Shaping an antibody against BolA

The target was the transcriptional regulator BolA from an unclassified Ferrovum, possibly a single domain of it. The site ran along a helix, through a loop and into a strand, with neighboring helical residues at its edge.

Target sequence: MINNNDLIHQMETRLALLQPRSLTIRDDTKHHEGHHESKGAGHFKLTIDCDQFKGKDTLTCHRLIYNALGDLFPNSIHALRINILNR

Starting antibody Fv: VH: QVQLQESGPGLVKPSETLSVTCTVSGGSALSRYRLYGWIRQPPGKGLEWIGSINLLEVTNYNPSLKSRVTISVDTSKNQFSLKLSSVTAADTAVYYCARLESVLYYGGPVRILRVIDHWGQGTLVTVSS VL: DIQMTQSPSTLSASVGDSVTITCRASQSIDSGLAWYQQKPGKAPKLLIYKASTLQSGVPSRFSGSGSGTEFTLTISSLQPDDFATYYCQQTYTRTTTFGQGTKLEIK

Backbone model:
Amino acid sequence: MINNNDLIHQMETRLALLQPRSLTIRDDTKHHEGHHESKGAGHFKLTIDCDQFKGKDTLTCHRLIYNALGDLFPNSIHALRINILNR
Amino acid sequence: QVQLQESGPGLVKPSETLSVTCTVSGGSALSRYRLYGWIRQPPGKGLEWIGSINLLEVTNYNPSLKSRVTISVDTSKNQFSLKLSSVTAADTAVYYCARLESVLYYGGPVRILRVIDHWGQGTLVTVSS
Amino acid sequence: DIQMTQSPSTLSASVGDSVTITCRASQSIDSGLAWYQQKPGKAPKLLIYKASTLQSGVPSRFSGSGSGTEFTLTISSLQPDDFATYYCQQTYTRTTTFGQGTKLEIK
């Protein structure tokens, strides 16, 4: 298993495929420390500003993000909250 | 290690379409996490960015050329191509293909800097009657 | 669209000199600047990115500095191989732009 800093770097690299203006990933794993069923998988919040999302609905934008992150789900990313800027 | 090579007709008539293809070899050839782009340089003049594409076919074009530019990628041949329509003598230039590295910049929100780390040799395309 | 202005357009210097080339952006690009060297008949070569990070294999006599709107490329102890044209490029936005170039000539 990779650590959360290495995972955040991988997420940033994969999300670059969408050519965002900017993004921020916050590690929220400590808010869920009592959930042993996570087994080291992380909880993250993504805030992203991306021109491709303009005029698209939430489901479409989330699908693009999940497709870019790919096989990091579900073993590395347990939960991802998504905040889209400037839609 | 990675190599980029331009190919295409060196002469194009005015009003027709200029077409250049870049073949990528060595290393991993076309990479999912890179951008592939085109830059041109009129003889004796400076560099002008044309646009880029990635393997998800996300494109970005210079606004001054956008109405005439198409960039495409063919992963089965490790190639990407430029088409520039309705050319004039002003489009005479050396055309370079390039690989762009996405550099993460951590100055608050993360931004993606797009740096050209490899250039093709360049090919002169002349627009003339 | 972010305009990049280089100065000077031409610079004459001797082997052993130190020279500075300036690049100005029309708006802040933080540290999103790259420098390229181009010799006649050749493709450009990356020297510096993120304003001050040397590309692998580039001699340490090349250095970059600046942030925001003002950037410099400094070449200390010029070698004969350094006489070339230098371009800056803003890499901050998806629609990237180049400066017009600075030709460094032997005096």

HC and LC mark the antibody's heavy and light chains, each numbered sequentially. All structures and outcomes were computed rather than measured, with each change judged by how a prediction scored the interface.

At the start, the first and second HC loops gathered around target Leu17 and Gln19, while the third reached from the helix to the strand.

1. The first design put valine in place of HC Ile112 and asparagine in place of LC Arg94, and it ranked higher than the start. Valine kept isoleucine's packing against target Ala16 and Pro20. Asparagine exchanged a salt bridge with target Asp51 for a hydrogen bond to the backbone of target Gln19. Neither change could be credited alone, and both entered the parent sequence, the best design so far.

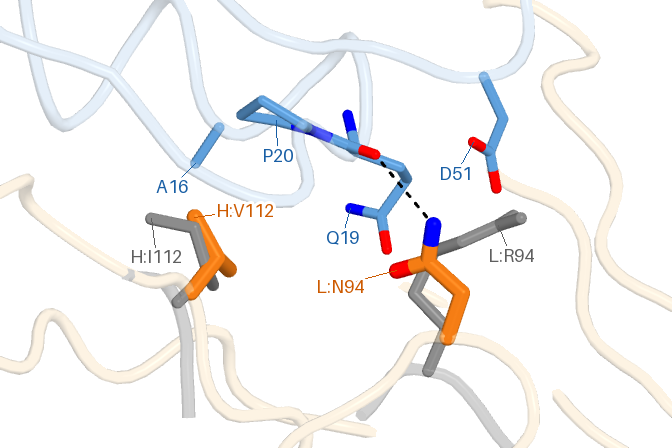
The HC Val112 and LC Asn94 changes, with old side chains gray, new ones orange, and target Ala16, Gln19, Pro20 and Asp51 blue. Each close-up shows one of several predicted models, with close polar atoms joined by dashes; the text counts only contacts that most of the models share.

2. Isoleucine in place of HC Ala29 gave a large predicted loss. Neither residue made steady contact with the target, but nearby HC Tyr33 left target Leu17, and HC Asn60 gained a hydrogen bond to target Gln19. The extra bulk may have disturbed the first HC loop.

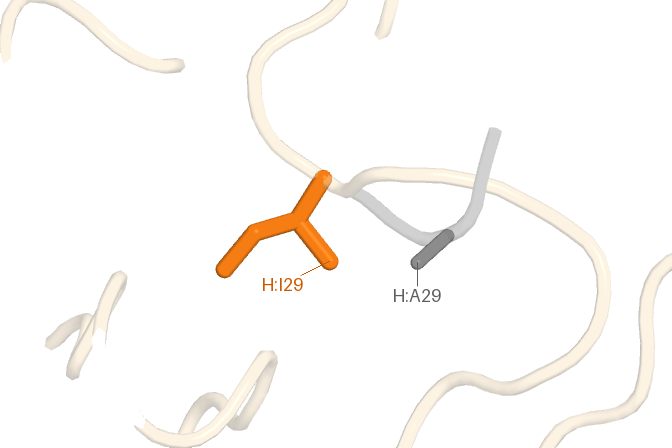
Isoleucine in place of HC Ala29, with the old binder laid onto the new pose and no target residue close enough to draw.

3. With alanine in place of HC Pro109, the design ranked lower. Both residues only grazed the target strand from Ser22 to Thr24, so the contacts did not explain the loss.

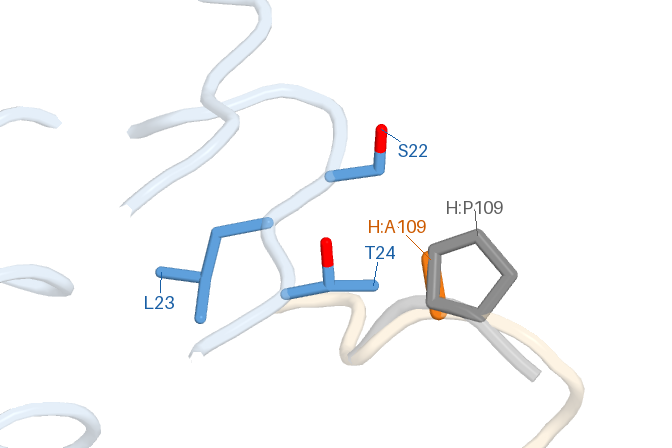
Alanine in place of HC Pro109, beside target Ser22, Leu23 and Thr24.

4. Next came asparagine in place of HC Arg32, alanine in place of HC Val110, phenylalanine in place of HC Arg114 and threonine in place of LC Asn94. The calculation strongly disfavored the set. In the parent sequence, HC Val110 lay against target Glu12 and Leu23, LC Asn94 bonded to the target backbone, and the arginines made only glancing contact. The new complex could not be modelled reliably, leaving the cause unknown.

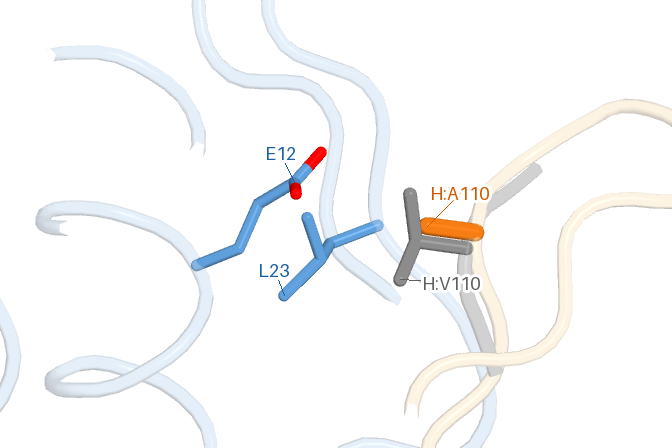
Alanine in place of HC Val110, beside target Glu12 and Leu23.

5. Leucine in place of HC Ser102 was predicted to improve binding. Serine had scarcely reached target Ala16 and Gln19, whereas leucine settled against Ala16 and Leu17. Covering this nonpolar patch of helix probably outweighed the loss of HC Tyr33 packing at target Leu17. The leucine was carried forward.

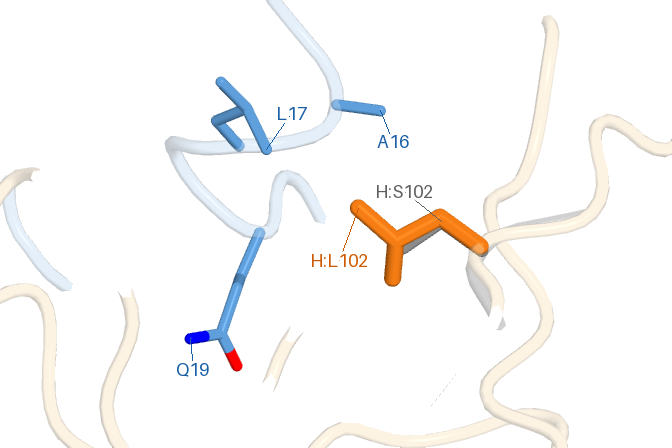
Leucine in place of HC Ser102, beside target Ala16, Leu17 and Gln19.

6. A design with isoleucine in place of both HC Ala29 and HC Arg32 was far inferior by the score. HC Ile32 rested on target Thr13 and Leu17, where arginine had only brushed the surface. HC Leu55 also met target Leu17, but HC Leu102 lost it. HC Ile29 again made no steady contact, and its earlier result made it the likelier cause.

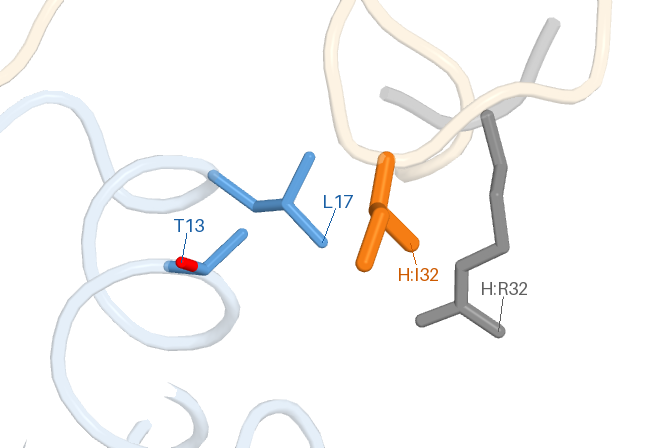
Isoleucine in place of HC Arg32, near target Thr13 and Leu17, with the old binder laid onto the new pose.

7. Proline in place of HC Tyr33, together with threonine in place of HC Asn60, left the ranking about level. Proline, like tyrosine, only skimmed the target helix, and threonine gave up asparagine's hydrogen bond to target Gln19. Neither original side chain appeared essential, but the parent sequence was kept.

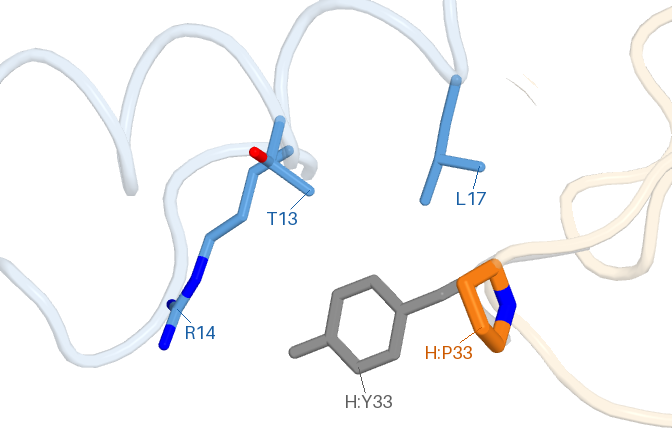
Proline in place of HC Tyr33, beside target Thr13, Arg14 and Leu17.

8. Isoleucine in place of HC Val58 brought no clear predicted gain or loss. This second-loop position stayed against target Gln52 while shifting from target Gln19 to Leu18. HC Tyr33 replaced HC Leu102 on target Leu17, and LC Asn94 lost its bond to the target backbone. The exchanges seemed to cancel, and valine stayed.

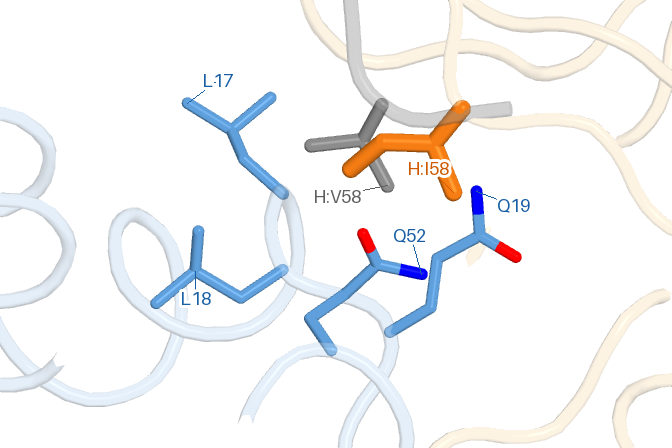
Isoleucine in place of HC Val58, beside target Leu17, Leu18, Gln19 and Gln52.

9. Aspartate in place of HC Asn54 was predicted to impair binding. The hydrogen bond to the backbone of target Leu17 disappeared, as did packing by HC Leu56 and HC Val58, although HC Arg114 gained a bond to target Gln19. Asparagine can donate a hydrogen bond to a backbone carbonyl and charged aspartate cannot, which may have loosened the second HC loop.

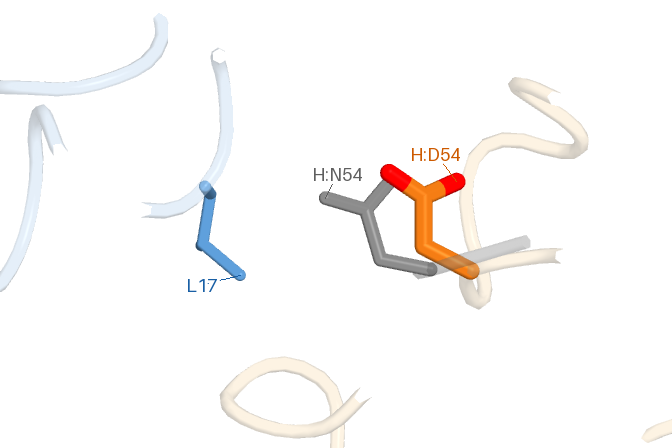
Aspartate in place of HC Asn54, beside target Leu17.

10. Leucine in place of HC Arg111 ranked lower. Arginine had hydrogen-bonded to the backbone of target Arg21 and leaned on Ser22, while leucine hardly reached either. Several HC contacts with target Leu17 and Gln19 also went. New bonds from HC Val112 and HC Arg114 to the target backbone apparently did not compensate.

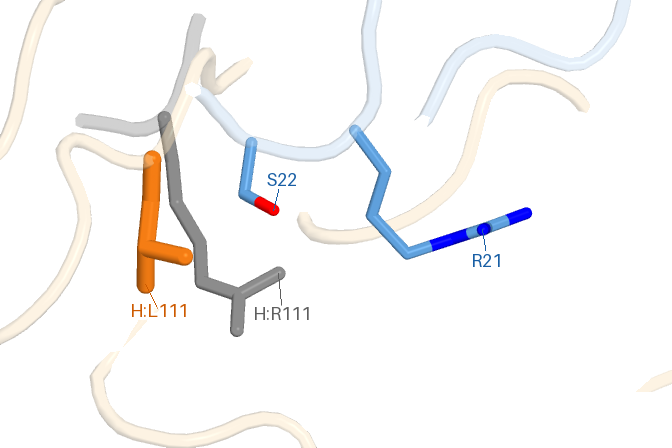
Leucine in place of HC Arg111, beside target Arg21 and Ser22.

11. With asparagine in place of HC Val58, the score was essentially unchanged. Packing against target Gln19 and Gln52 gave way to a hydrogen bond with Gln52, and HC Arg114 bonded to target Gln19. This glutamine-lined edge seemed to accept either polar or nonpolar partners. The parent sequence stood.

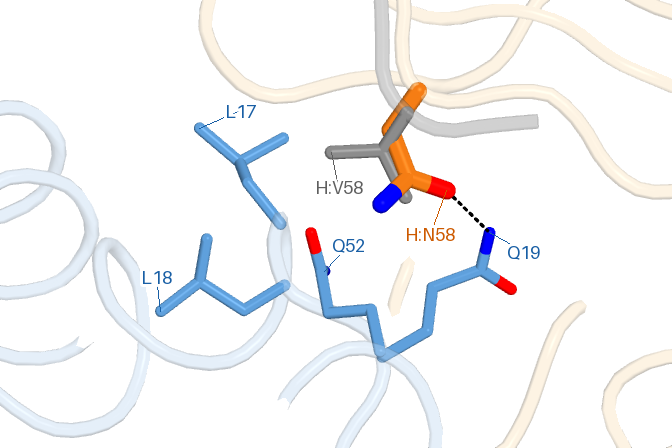
Asparagine in place of HC Val58, beside target Leu17, Leu18, Gln19 and Gln52.

12. This design combined leucine in place of both HC Tyr33 and HC Arg34, asparagine in place of HC Val112 and serine in place of LC Asn94. It ranked far lower. The leucines replaced residues that had only light contact. HC Asn112 kept target Ala16 but lost Pro20, LC Ser94 made no bond to target Gln19, and HC Leu102 left target Leu17. An amide plausibly suited the nonpolar patch poorly, though no change was isolated.

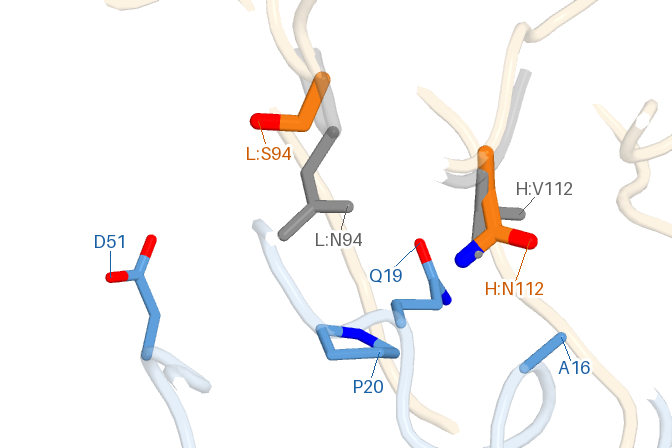
The HC Asn112 and LC Ser94 changes, with target Ala16, Gln19, Pro20 and Asp51.

13. Threonine in place of HC Pro109 and tryptophan in place of HC Val110 produced a large predicted loss. Threonine had no steady contact. Tryptophan spread across the target from Glu12 to Leu23, but valine's backbone pairing with Leu23 was gone. HC Leu104 also left target Glu12, and HC Val112 left target Pro20. The large ring may have crowded out its neighbors, although threonine could have contributed.

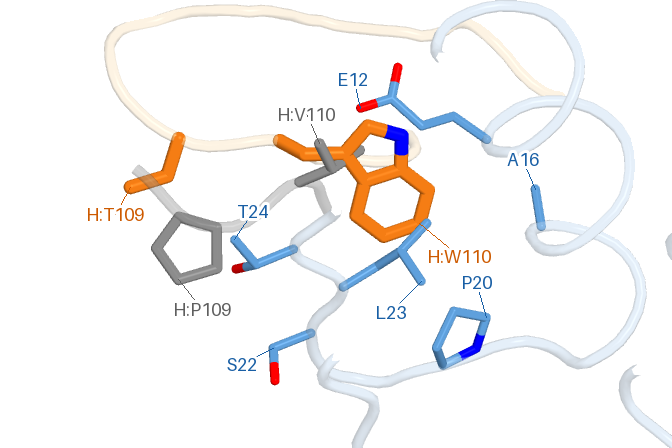
The HC Trp110 and HC Thr109 changes, with target Glu12, Ala16, Pro20 and Ser22 through Thr24.

14. Methionine in place of HC Arg111 was disfavored by the calculation. It preserved packing against target Ser22 but not the hydrogen bond to target Arg21, and HC Tyr33 again replaced HC Leu102 on target Leu17. Since leucine also lacked that bond, arginine's polar tip probably mattered.

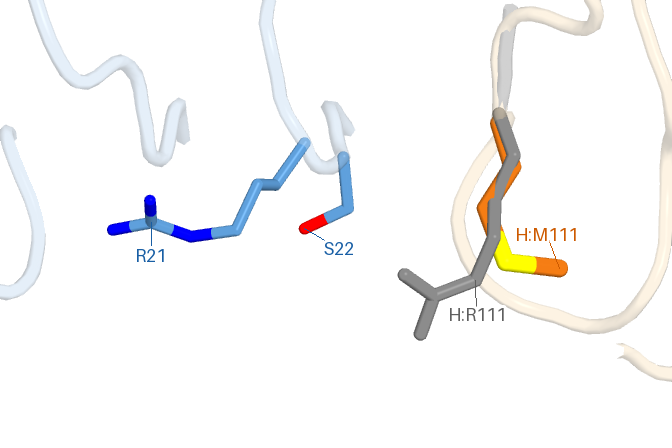
Methionine in place of HC Arg111, beside target Arg21 and Ser22.

15. Phenylalanine in place of HC Tyr106 was predicted to impair binding severely. Tyrosine had hydrogen-bonded to target His9 and Glu12 and pressed against Glu12, whereas phenylalanine merely brushed them. The side chains differ only by a hydroxyl, which likely anchored the ring at this polar end of the site.

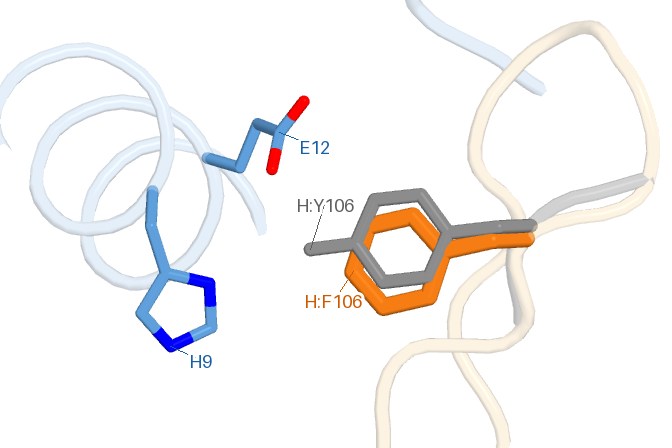
Phenylalanine in place of HC Tyr106, beside target His9 and Glu12.

16. Methionine in place of HC Glu101 and alanine in place of HC Pro109 came with phenylalanine in place of LC Tyr92 and proline in place of LC Thr95. The combination was superior by the score and was kept. Alanine only grazed the target strand, and the other positions had no steady contact before or after. Elsewhere, HC Asn54 gained packing against target Leu17, the HC Thr59 backbone bonded to target Gln52, and HC Arg114 bonded to target Gln19. That glutamine lost HC Val58 packing and its backbone bond with LC Asn94. The benefit was presumably indirect and could not be assigned to one change, particularly as the alanine alone had ranked lower in an earlier parent sequence.

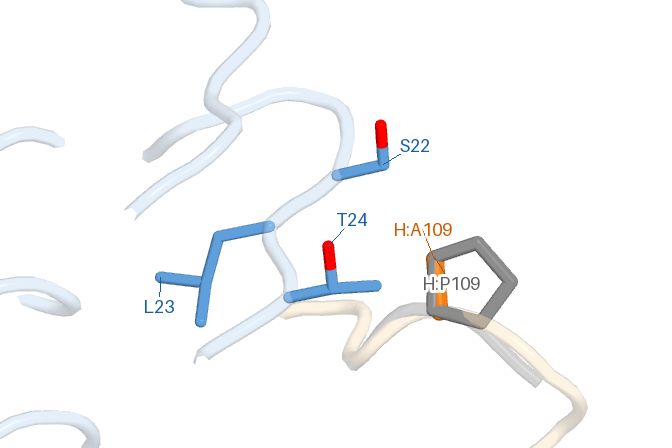
Alanine in place of HC Pro109, near target Ser22, Leu23 and Thr24.

Design 16 was the best overall, ranking far higher than the start, with a confidently predicted interface. It carried HC Met101, Leu102, Ala109 and Val112, along with LC Phe92, Asn94 and Pro95.

Final sequence: VH: QVQLQESGPGLVKPSETLSVTCTVSGGSALSRYRLYGWIRQPPGKGLEWIGSINLLEVTNYNPSLKSRVTISVDTSKNQFSLKLSSVTAADTAVYYCARLMLVLYYGGAVRVLRVIDHWGQGTLVTVSS VL: DIQMTQSPSTLSASVGDSVTITCRASQSIDSGLAWYQQKPGKAPKLLIYKASTLQSGVPSRFSGSGSGTEFTLTISSLQPDDFATYYCQQTFTNPTTFGQGTKLEIK

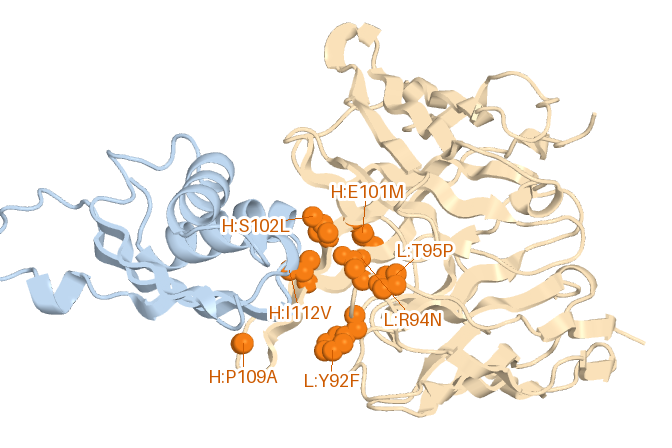
The whole final complex, with the target pale blue, the binder pale orange and side chains that differ from the start as orange spheres.

So what did this target want from a binder? At the center, the predictions favored nonpolar cover for target Ala16, Leu17 and Pro20, supplied by HC Leu102, Leu56 and Val112. Around that patch they favored hydrogen-bond donors: HC Tyr106 for target His9 and Glu12, HC Asn54 for the backbone of target Leu17, and HC Arg111 beside the strand, although the final model showed that arginine only packing against target Ser22. Compact HC Val110 paired backbones with target Leu23, while HC Arg114 and LC Asn94 gave target Gln19 polar partners. HC positions 33, 58 and 60 showed some tolerance.

The predictions argued against removing the hydroxyl at HC 106, placing an acid at HC 54, making HC 111 nonpolar, or adding bulk at HC 29, even though it lay off the interface. Less certainly, because other changes came with them, they also disfavored a large ring at HC 110 and a polar side chain at HC 112.